# Designing a minibinder against RsbW

The target is the serine/threonine-protein kinase RsbW from Pseudonocardiaceae.

Target sequence: MSEQRQHVEIDSRDDIELRLGADVVHLPIVRSVAANIAMRADFDLDAISDLELAVDEACATLIALAAAESILGCRFTIGSDEIAVTASVRSDHTEAANTSSFGWQVLNTLTDSAVTWSEPDGVGSGQHLVSIGLSKRRPVVAG

Starting binder: RNYREDMLEELEAFKALLEEAEEAGRFELSELIEELRELAEEFYYLLENNDELDEEEKFKLFLKIYREFRRFEWMEEALNQ

Predicted starting complex, target first:
Amino acid sequence: MSEQRQHVEIDSRDDIELRLGADVVHLPIVRSVAANIAMRADFDLDAISDLELAVDEACATLIALAAAESILGCRFTIGSDEIAVTASVRSDHTEAANTSSFGWQVLNTLTDSAVTWSEPDGVGSGQHLVSIGLSKRRPVVAG
Amino acid sequence: RNYREDMLEELEAFKALLEEAEEAGRFELSELIEELRELAEEFYYLLENNDELDEEEKFKLFLKIYREFRRFEWMEEALNQ
Repeated sequence: MSEQRQHVEIDSRDDIELRLGADVVHLPIVRSVAANIAMRADFDLDAISDLELAVDEACATLIALAAAESILGCRFTIGSDEIAVTASVRSDHTEAANTSSFGWQVLNTLTDSAVTWSEPDGVGSGQHLVSIGLSKRRPVVAG
Repeated sequence: RNYREDMLEELEAFKALLEEAEEAGRFELSELIEELRELAEEFYYLLENNDELDEEEKFKLFLKIYREFRRFEWMEEALNQ
């Protein structure tokens, strides 16, 4: 376990993880799962749409970096007031996702937090695991 | 960074998507296609001619449009499956 991550993967029965081929053809499934999770957590329609779009942008970004035959992992952590998503692929590149891109600006604006990192893949020597973490808080309803 | 070119590129791609939908004979979508085309053209005009909104305000307005374009794109995907 490395200190590079602030949060170790949470071992919780409420987490939902998708593992799919790193291919844009599978994005409709990822979006559907994200929307369902946000709906069940009582996010309003705008927040559901924002999360769905942010997850789509993040996964598309990672798929563009993915090594051949890589698996896209997408893990949803469902908290009391927020949903956190960690997506990852194996890549032949050593750097994290480009945070100066237009797509990153979209992702960062739609979410409350967006970060990216890269770490050597201990199993696949010479490859890196490139990840994007994002979170969306449930909007506060003025009472 | 200058997001204007990126926003224009996305709008061009979306206009192509609307043209594809028209060519596919999606008559039930014709009013929505027209509405989205008008929205895209209004934003093009805003990008070219408006000096009152700053870059952040223009980007936030673009995101409202971008959400609608992505919803349309995803609806098209569902209809083809």

Every structure and outcome here is a computer prediction, and none has been measured in an experiment.

1. The first candidate changes the binder's Asp6 to Ile and Phe59 to Gln, which is expected to hurt. In helix 1, Ile6 rests against the target's Phe102 just as Asp6 does. In helix 3, Phe59 covers the target's Phe102, Gln105, Val106 and Thr109, whereas Gln59 only grazes Gln105. The binder's Arg1 also loses a hydrogen bond to the backbone of target Ser100. Uncovering a largely nonpolar patch is the likely cost, though the two changes cannot be separated here.

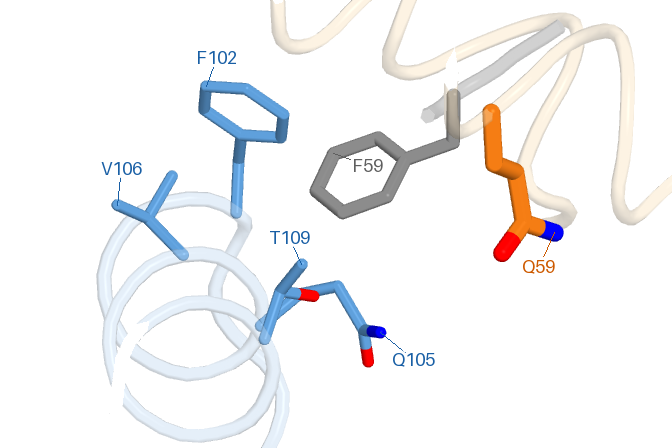
Phe59 to Gln, with the old side chain in gray, the new one in orange, and target Phe102, Gln105, Val106 and Thr109 in blue. These views use one predicted model apiece and draw its polar contacts as dashes; only those that persist from model to model count as bonds in the text.

2. Changing Trp74 to Asn, further along helix 3, is expected to hurt. The broad tryptophan ring lies across the target's Arg31, Glu52, Leu53 and Asp56, while asparagine merely brushes Val24, Leu27 and Arg31. The binder's Arg67 gains a hydrogen bond to target Ser49, but its Tyr3 loses one to Gln105 and its Glu77 loses a salt bridge to Arg31. A small polar group seems unable to anchor this end of the helix.

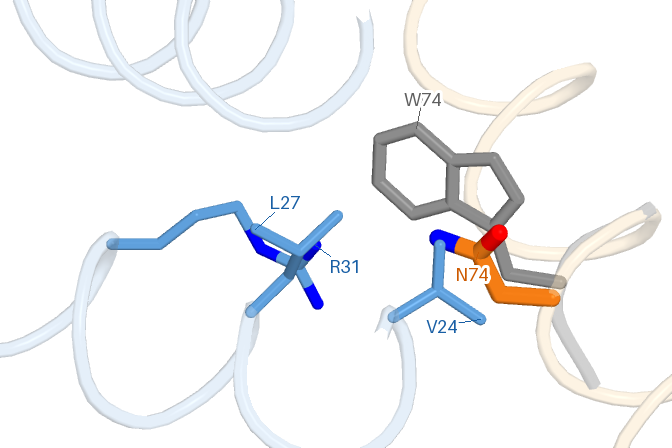
Trp74 to Asn near target Val24, Leu27 and Arg31, with the old binder laid onto the new pose.

3. Leu63 to Met, Arg70 to Lys and Asn80 to Gln, all in helix 3, are together expected to help. Met63 keeps leucine's contacts with the target's Val106 and Thr109 and also reaches Leu110. Lys70 leans on target Leu53 as the arginine does, and position 80 has no lasting contact either way. Methionine's longer, flexible chain may fit the nonpolar surface better, but it is not tested alone. All three changes carry forward into the incumbent, the best design so far.

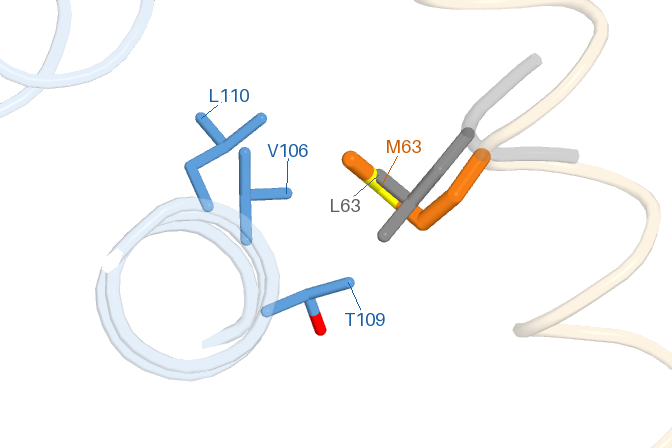
Leu63 to Met beside target Val106, Thr109 and Leu110.

4. On its own, Phe59 to Arg is expected to hurt. The ring's contacts with the target's Phe102, Gln105 and Val106 give way to a glancing touch on Thr109. Arginine is large but charged, so the result suggests that this patch needs a hydrophobic partner and that size is not enough.

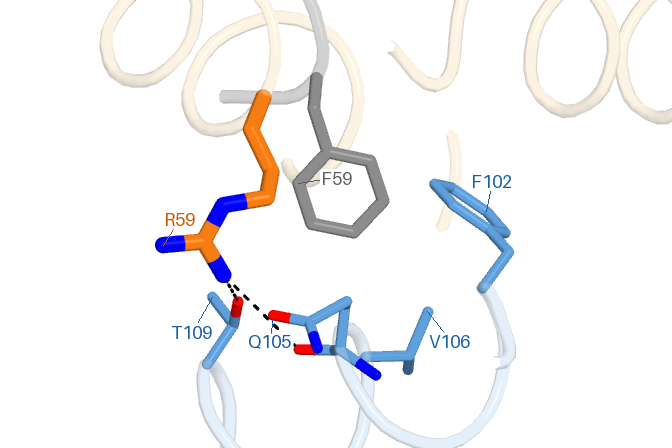
Phe59 to Arg with target Phe102, Gln105, Val106 and Thr109.

5. In the binder's opening loop, Tyr3 to His is expected to make little difference. Tyrosine sits against the target's Ser101, Phe102 and Gln105 and hydrogen-bonds to the backbone of Ser100. Histidine still meets Ser101 and Phe102, and forms its hydrogen bond with Gln105. One polar ring apparently stands in for another, and the incumbent keeps Tyr3.

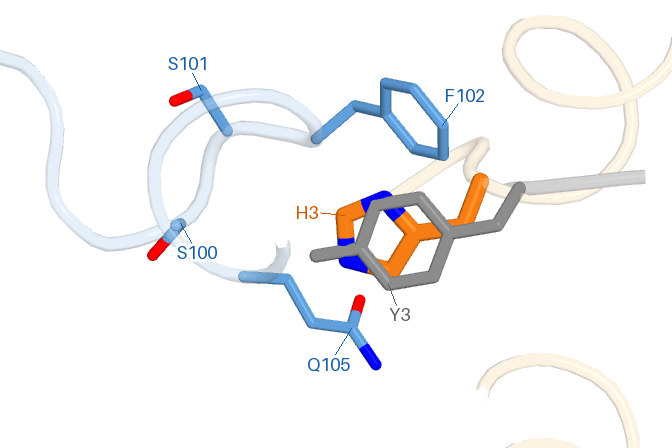
Tyr3 to His alongside target Ser100, Ser101, Phe102 and Gln105.

6. Next comes Met7 to Tyr in helix 1, a change expected to help. Both side chains press on the target's Phe102, so no new partner explains the gain. One plausible reading is that a rigid aromatic ring fits against Phe102 better than a flexible chain does. Tyr7 joins the incumbent.

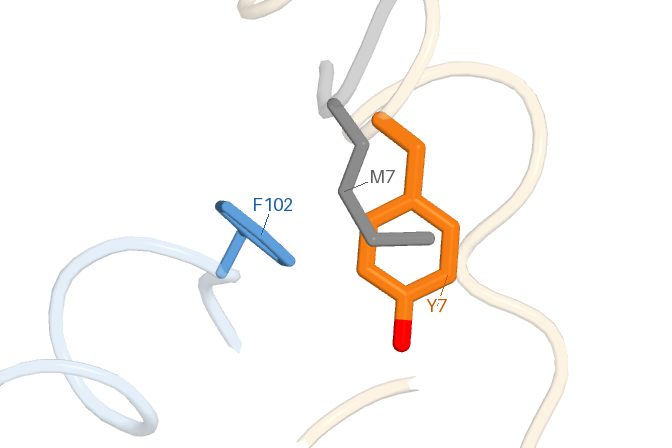
Met7 to Tyr next to target Phe102.

7. This candidate combines Tyr3 to Leu, Asp6 to Val and Phe59 to Met, and the set is expected to hurt. All three positions still touch the target's Phe102, but Leu3 gives up target Gln105 and Met59 gives up Thr109. The replacements are all hydrophobic, which hints that shape and coverage matter too, although no single change can be blamed.

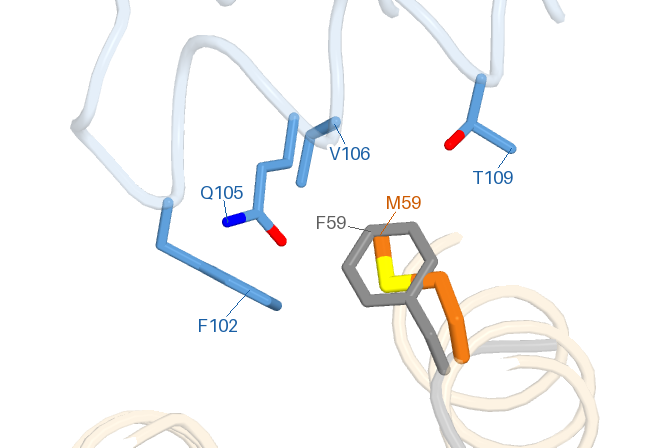
Phe59 to Met among target Phe102, Gln105, Val106 and Thr109.

8. Pairing Arg1 to Lys with Tyr3 to Leu is expected to be neutral, and neither is kept. Position 1 loses only a faint contact with the target's Ser100, while Leu3 again holds Phe102 and lets go of Gln105. Since leucine is tolerated here, the previous candidate's setback more likely involves position 6 or 59.

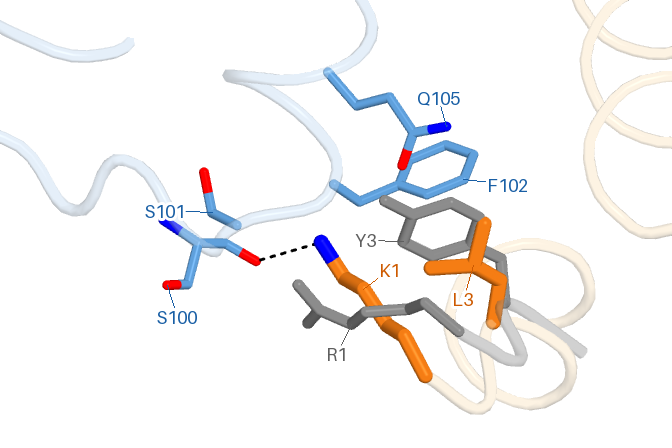
Tyr3 to Leu and Arg1 to Lys, with target Ser100, Ser101, Phe102 and Gln105.

9. Tyr3 to Phe and Phe62 to Tyr, which take a hydroxyl off one ring and add one to another, are expected to help. Their partners stay the same: the target's Phe102 and Gln105 for position 3, and Phe102 for position 62 in helix 3. Nearby, the binder's Tyr66 picks up contact with target Leu53. The binder may be settling more snugly, but the contacts do not show which change is responsible. Both enter the incumbent.

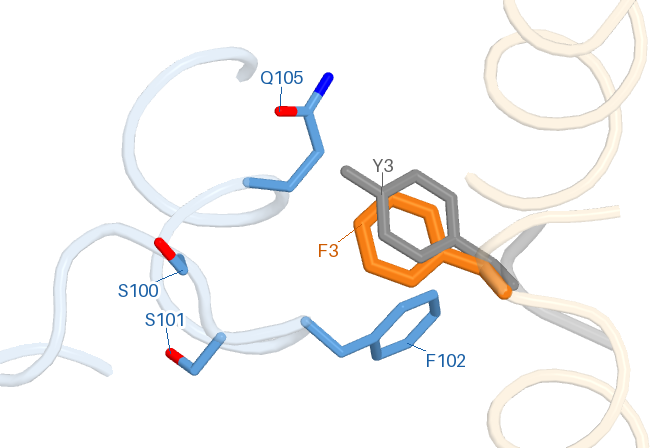
Tyr3 to Phe beside target Ser100, Ser101, Phe102 and Gln105.

10. Little effect is expected from Arg1 to Gln with Glu76 to Ser. Neither original residue holds onto the target in the incumbent, and the only addition is a light touch between Gln1 and target Ser100. Both positions appear peripheral, and the incumbent stands.

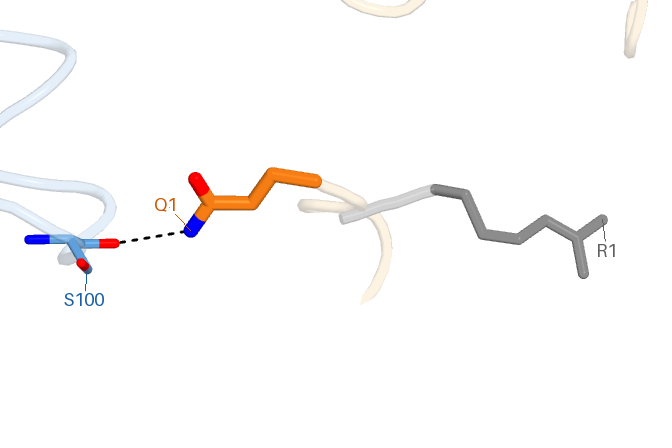
Arg1 to Gln near target Ser100, with the old binder superimposed on the new pose.

11. Changing Phe3 to Trp and Trp74 to Gln is expected to hurt badly. In the incumbent, Phe3 meets the target's Phe102 and Gln105, while Trp74 spans Arg31, Glu52, Leu53 and Asp56. The candidate cannot be placed reliably on the target, so there are no new contacts to read. Losing Trp74 is a reasonable suspect given candidate 2, though the bulkier ring at position 3 may contribute.

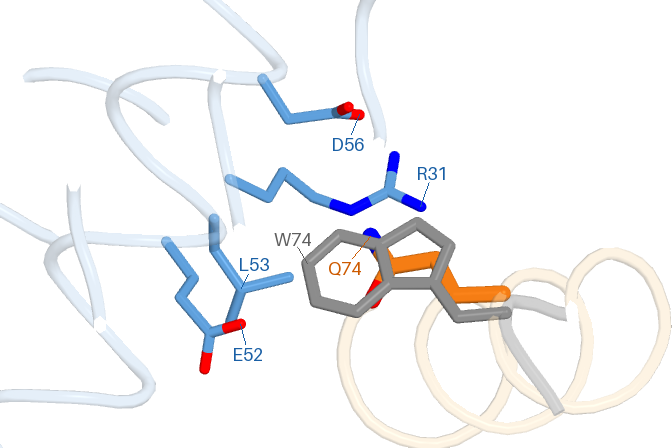
Trp74 to Gln, laid onto the earlier design's pose, with target Arg31, Glu52, Leu53 and Asp56.

12. Together, Tyr7 to Val and Tyr66 to Asn are expected to hurt a great deal. Tyr7 normally rests on the target's Phe102, and Tyr66, in helix 3, lies against Leu53, Glu57 and Val106 while hydrogen-bonding to Glu57. With both rings gone, the prediction finds no convincing arrangement for the complex. The shorter side chains probably cannot reach the same partners, but their separate effects are unknown.

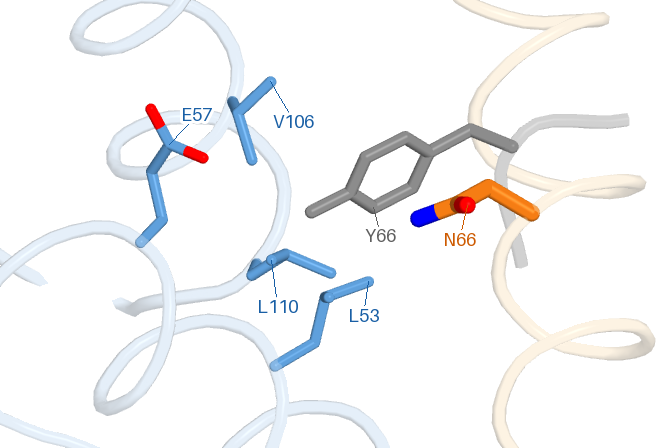
Tyr66 to Asn with target Leu53, Glu57, Val106 and Leu110.

13. Arg1 to Gln returns, now with Glu73 to His, and the pair is expected neither to help nor to hurt. Gln1 again skims the target's Ser100, and position 73 in helix 3 finds no stable partner as either residue. Neither change is adopted.

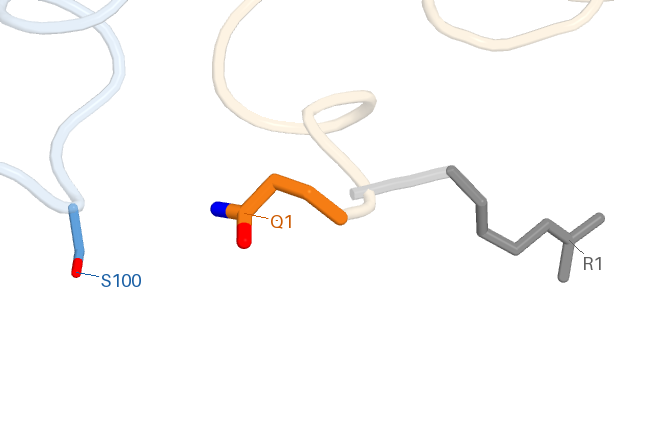
Arg1 to Gln and target Ser100, with the old binder overlaid on the new pose.

14. A candidate carrying Tyr7 to Arg, Glu10 to Gln and Lys70 to Ile is expected to hurt severely. In the incumbent, Tyr7 and Glu10 both contact the target's Phe102, and Lys70 lies along Leu53 and forms a salt bridge with Asp56. The new complex is too uncertain to interpret. Isoleucine cannot make that salt bridge, and arginine replaces an aromatic partner of Phe102 with a charge, so either could contribute, as could the change at position 10.

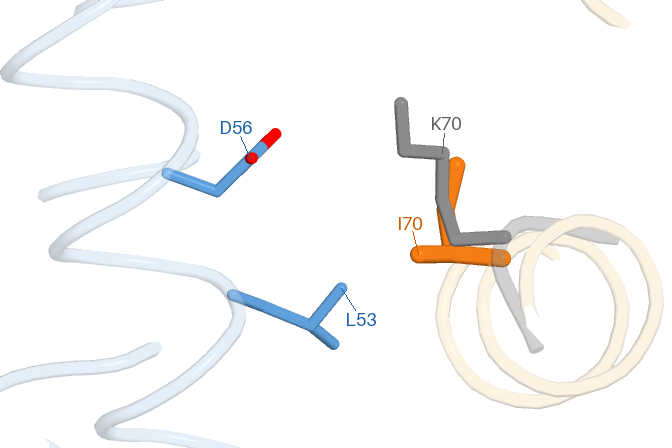
Lys70 to Ile beside target Leu53 and Asp56.

15. With Leu39 to Met in helix 2 and Glu76 to Ser in helix 3, no real shift is expected. Neither position engages the target steadily, before or after. The binder's Tyr66 stops packing against target Glu57, apparently at little cost, and the incumbent stays.

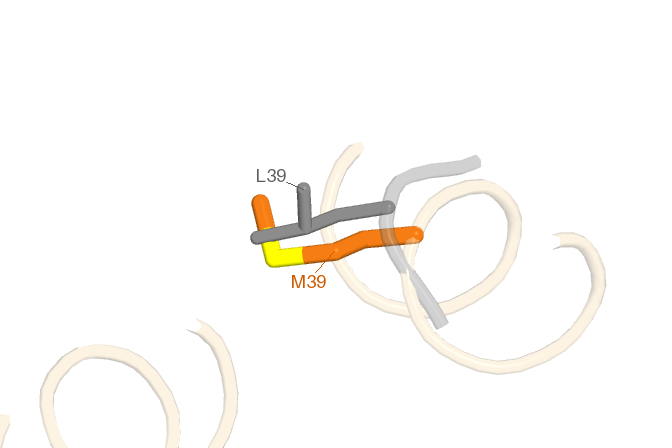
Leu39 to Met, with no target residue close enough to draw.

16. Lys15 to Leu and Glu23 to Arg in helix 1, along with Glu73 to His, are expected to leave things much as they are. None has a lasting target contact, which may be why even a charge reversal is tolerated. The binder's Tyr66 again loses its packing with target Glu57. The changes are set aside.

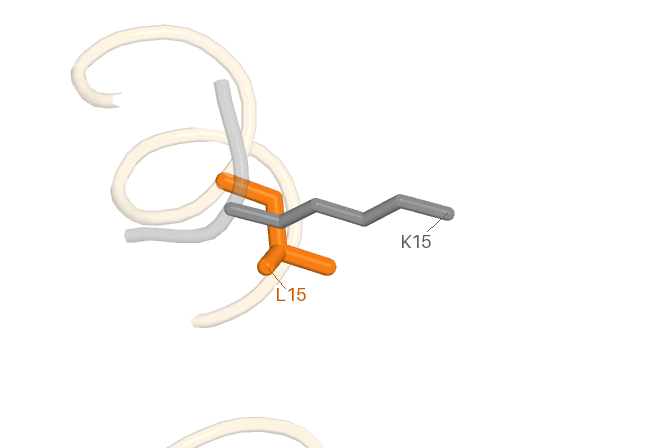
Lys15 to Leu, with no target residue within drawing range.

17. The expected effect of Arg71 to Gly plus Glu73 to His is negligible. Arg71 only grazes the target's Ser49, so there is little contact for glycine to lose, and His73 remains unengaged. Packing between binder Tyr66 and target Glu57 drops out here too. The incumbent is unchanged.

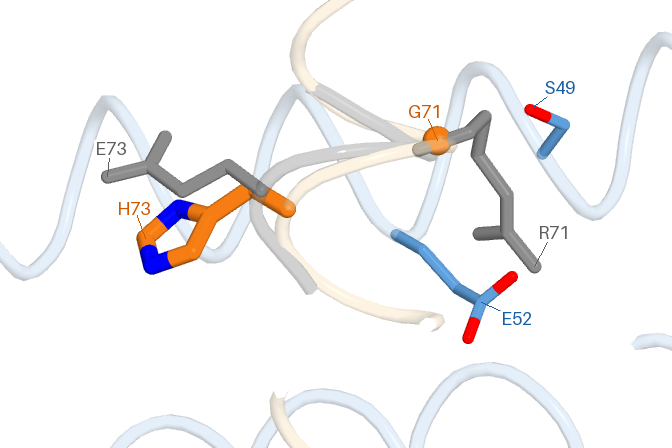
Arg71 to Gly and Glu73 to His near target Ser49 and Glu52.

18. Tyr7 to Phe, Phe59 to Lys and Tyr62 to Phe are jointly expected to hurt sharply. Lys59 keeps none of the ring's contacts with the target's Phe102, Gln105, Val106 and Thr109. The binder's Phe62 still meets Phe102, but Phe7 hardly reaches it and Phe3 loses it. New contacts, from binder Tyr66 to Phe102 and a hydrogen bond from binder Arg71 to target Ser49, do not compensate. A charge at position 59 is the likeliest cause, in line with candidate 4, though the other changes may share the blame.

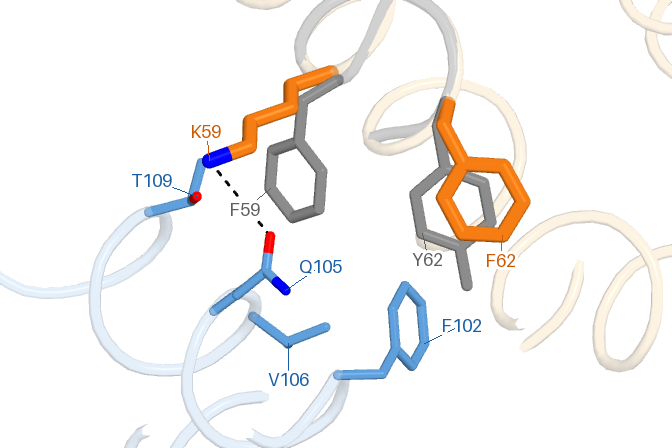
Phe59 to Lys and Tyr62 to Phe, with target Phe102, Gln105, Val106 and Thr109.

The best design overall is candidate 9, which carries Tyr3 to Phe, Met7 to Tyr, Phe62 to Tyr, Leu63 to Met, Arg70 to Lys and Asn80 to Gln. Together these are expected to help greatly relative to the start, and the interface is predicted with confidence.

Final binder: RNFREDYLEELEAFKALLEEAEEAGRFELSELIEELRELAEEFYYLLENNDELDEEEKFKLYMKIYREFKRFEWMEEALQQ

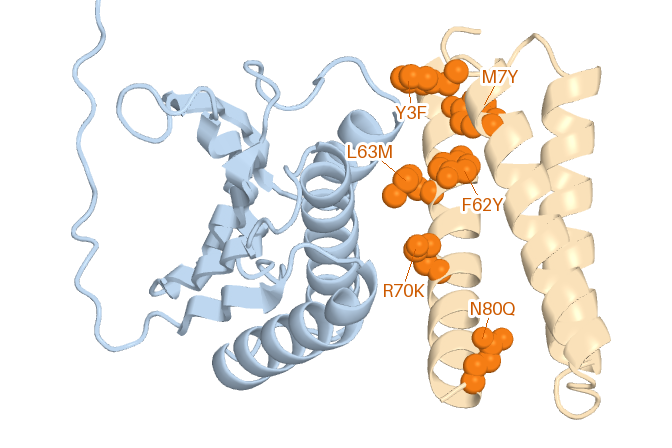
The whole final complex, with the target in pale blue, the binder in pale orange and the side chains that differ from the start as orange spheres.

The predictions favor a binder that surrounds the target's Phe102 with aromatic rings, here Phe3, Tyr7, Phe59 and Tyr62, with Asp6 and Glu10 alongside. Position 3 is fairly forgiving, while position 7 does better with tyrosine than with methionine. Every candidate that replaces Phe59 fares worse, whether with a polar, charged or flexible nonpolar residue. Beside it, a long hydrophobic side chain such as Met63 extends the coverage to target Leu110.

Further along helix 3, the favored design combines packing with polar pairing. The binder's Tyr66 hydrogen-bonds to target Glu57, and its Trp74 lays a large ring over Leu53 and the charged residues around it. Positive side chains at binder positions 67 and 70 meet the target's Asp50 and Asp56, and a negative one at 77 meets Arg31. The predictions argue against shrinking Trp74 or putting a charge at position 59 and, from combined changes only, against removing the rings at 7 and 66 or the charge at 70. They show little to gain at the tested positions that touch the target faintly or not at all.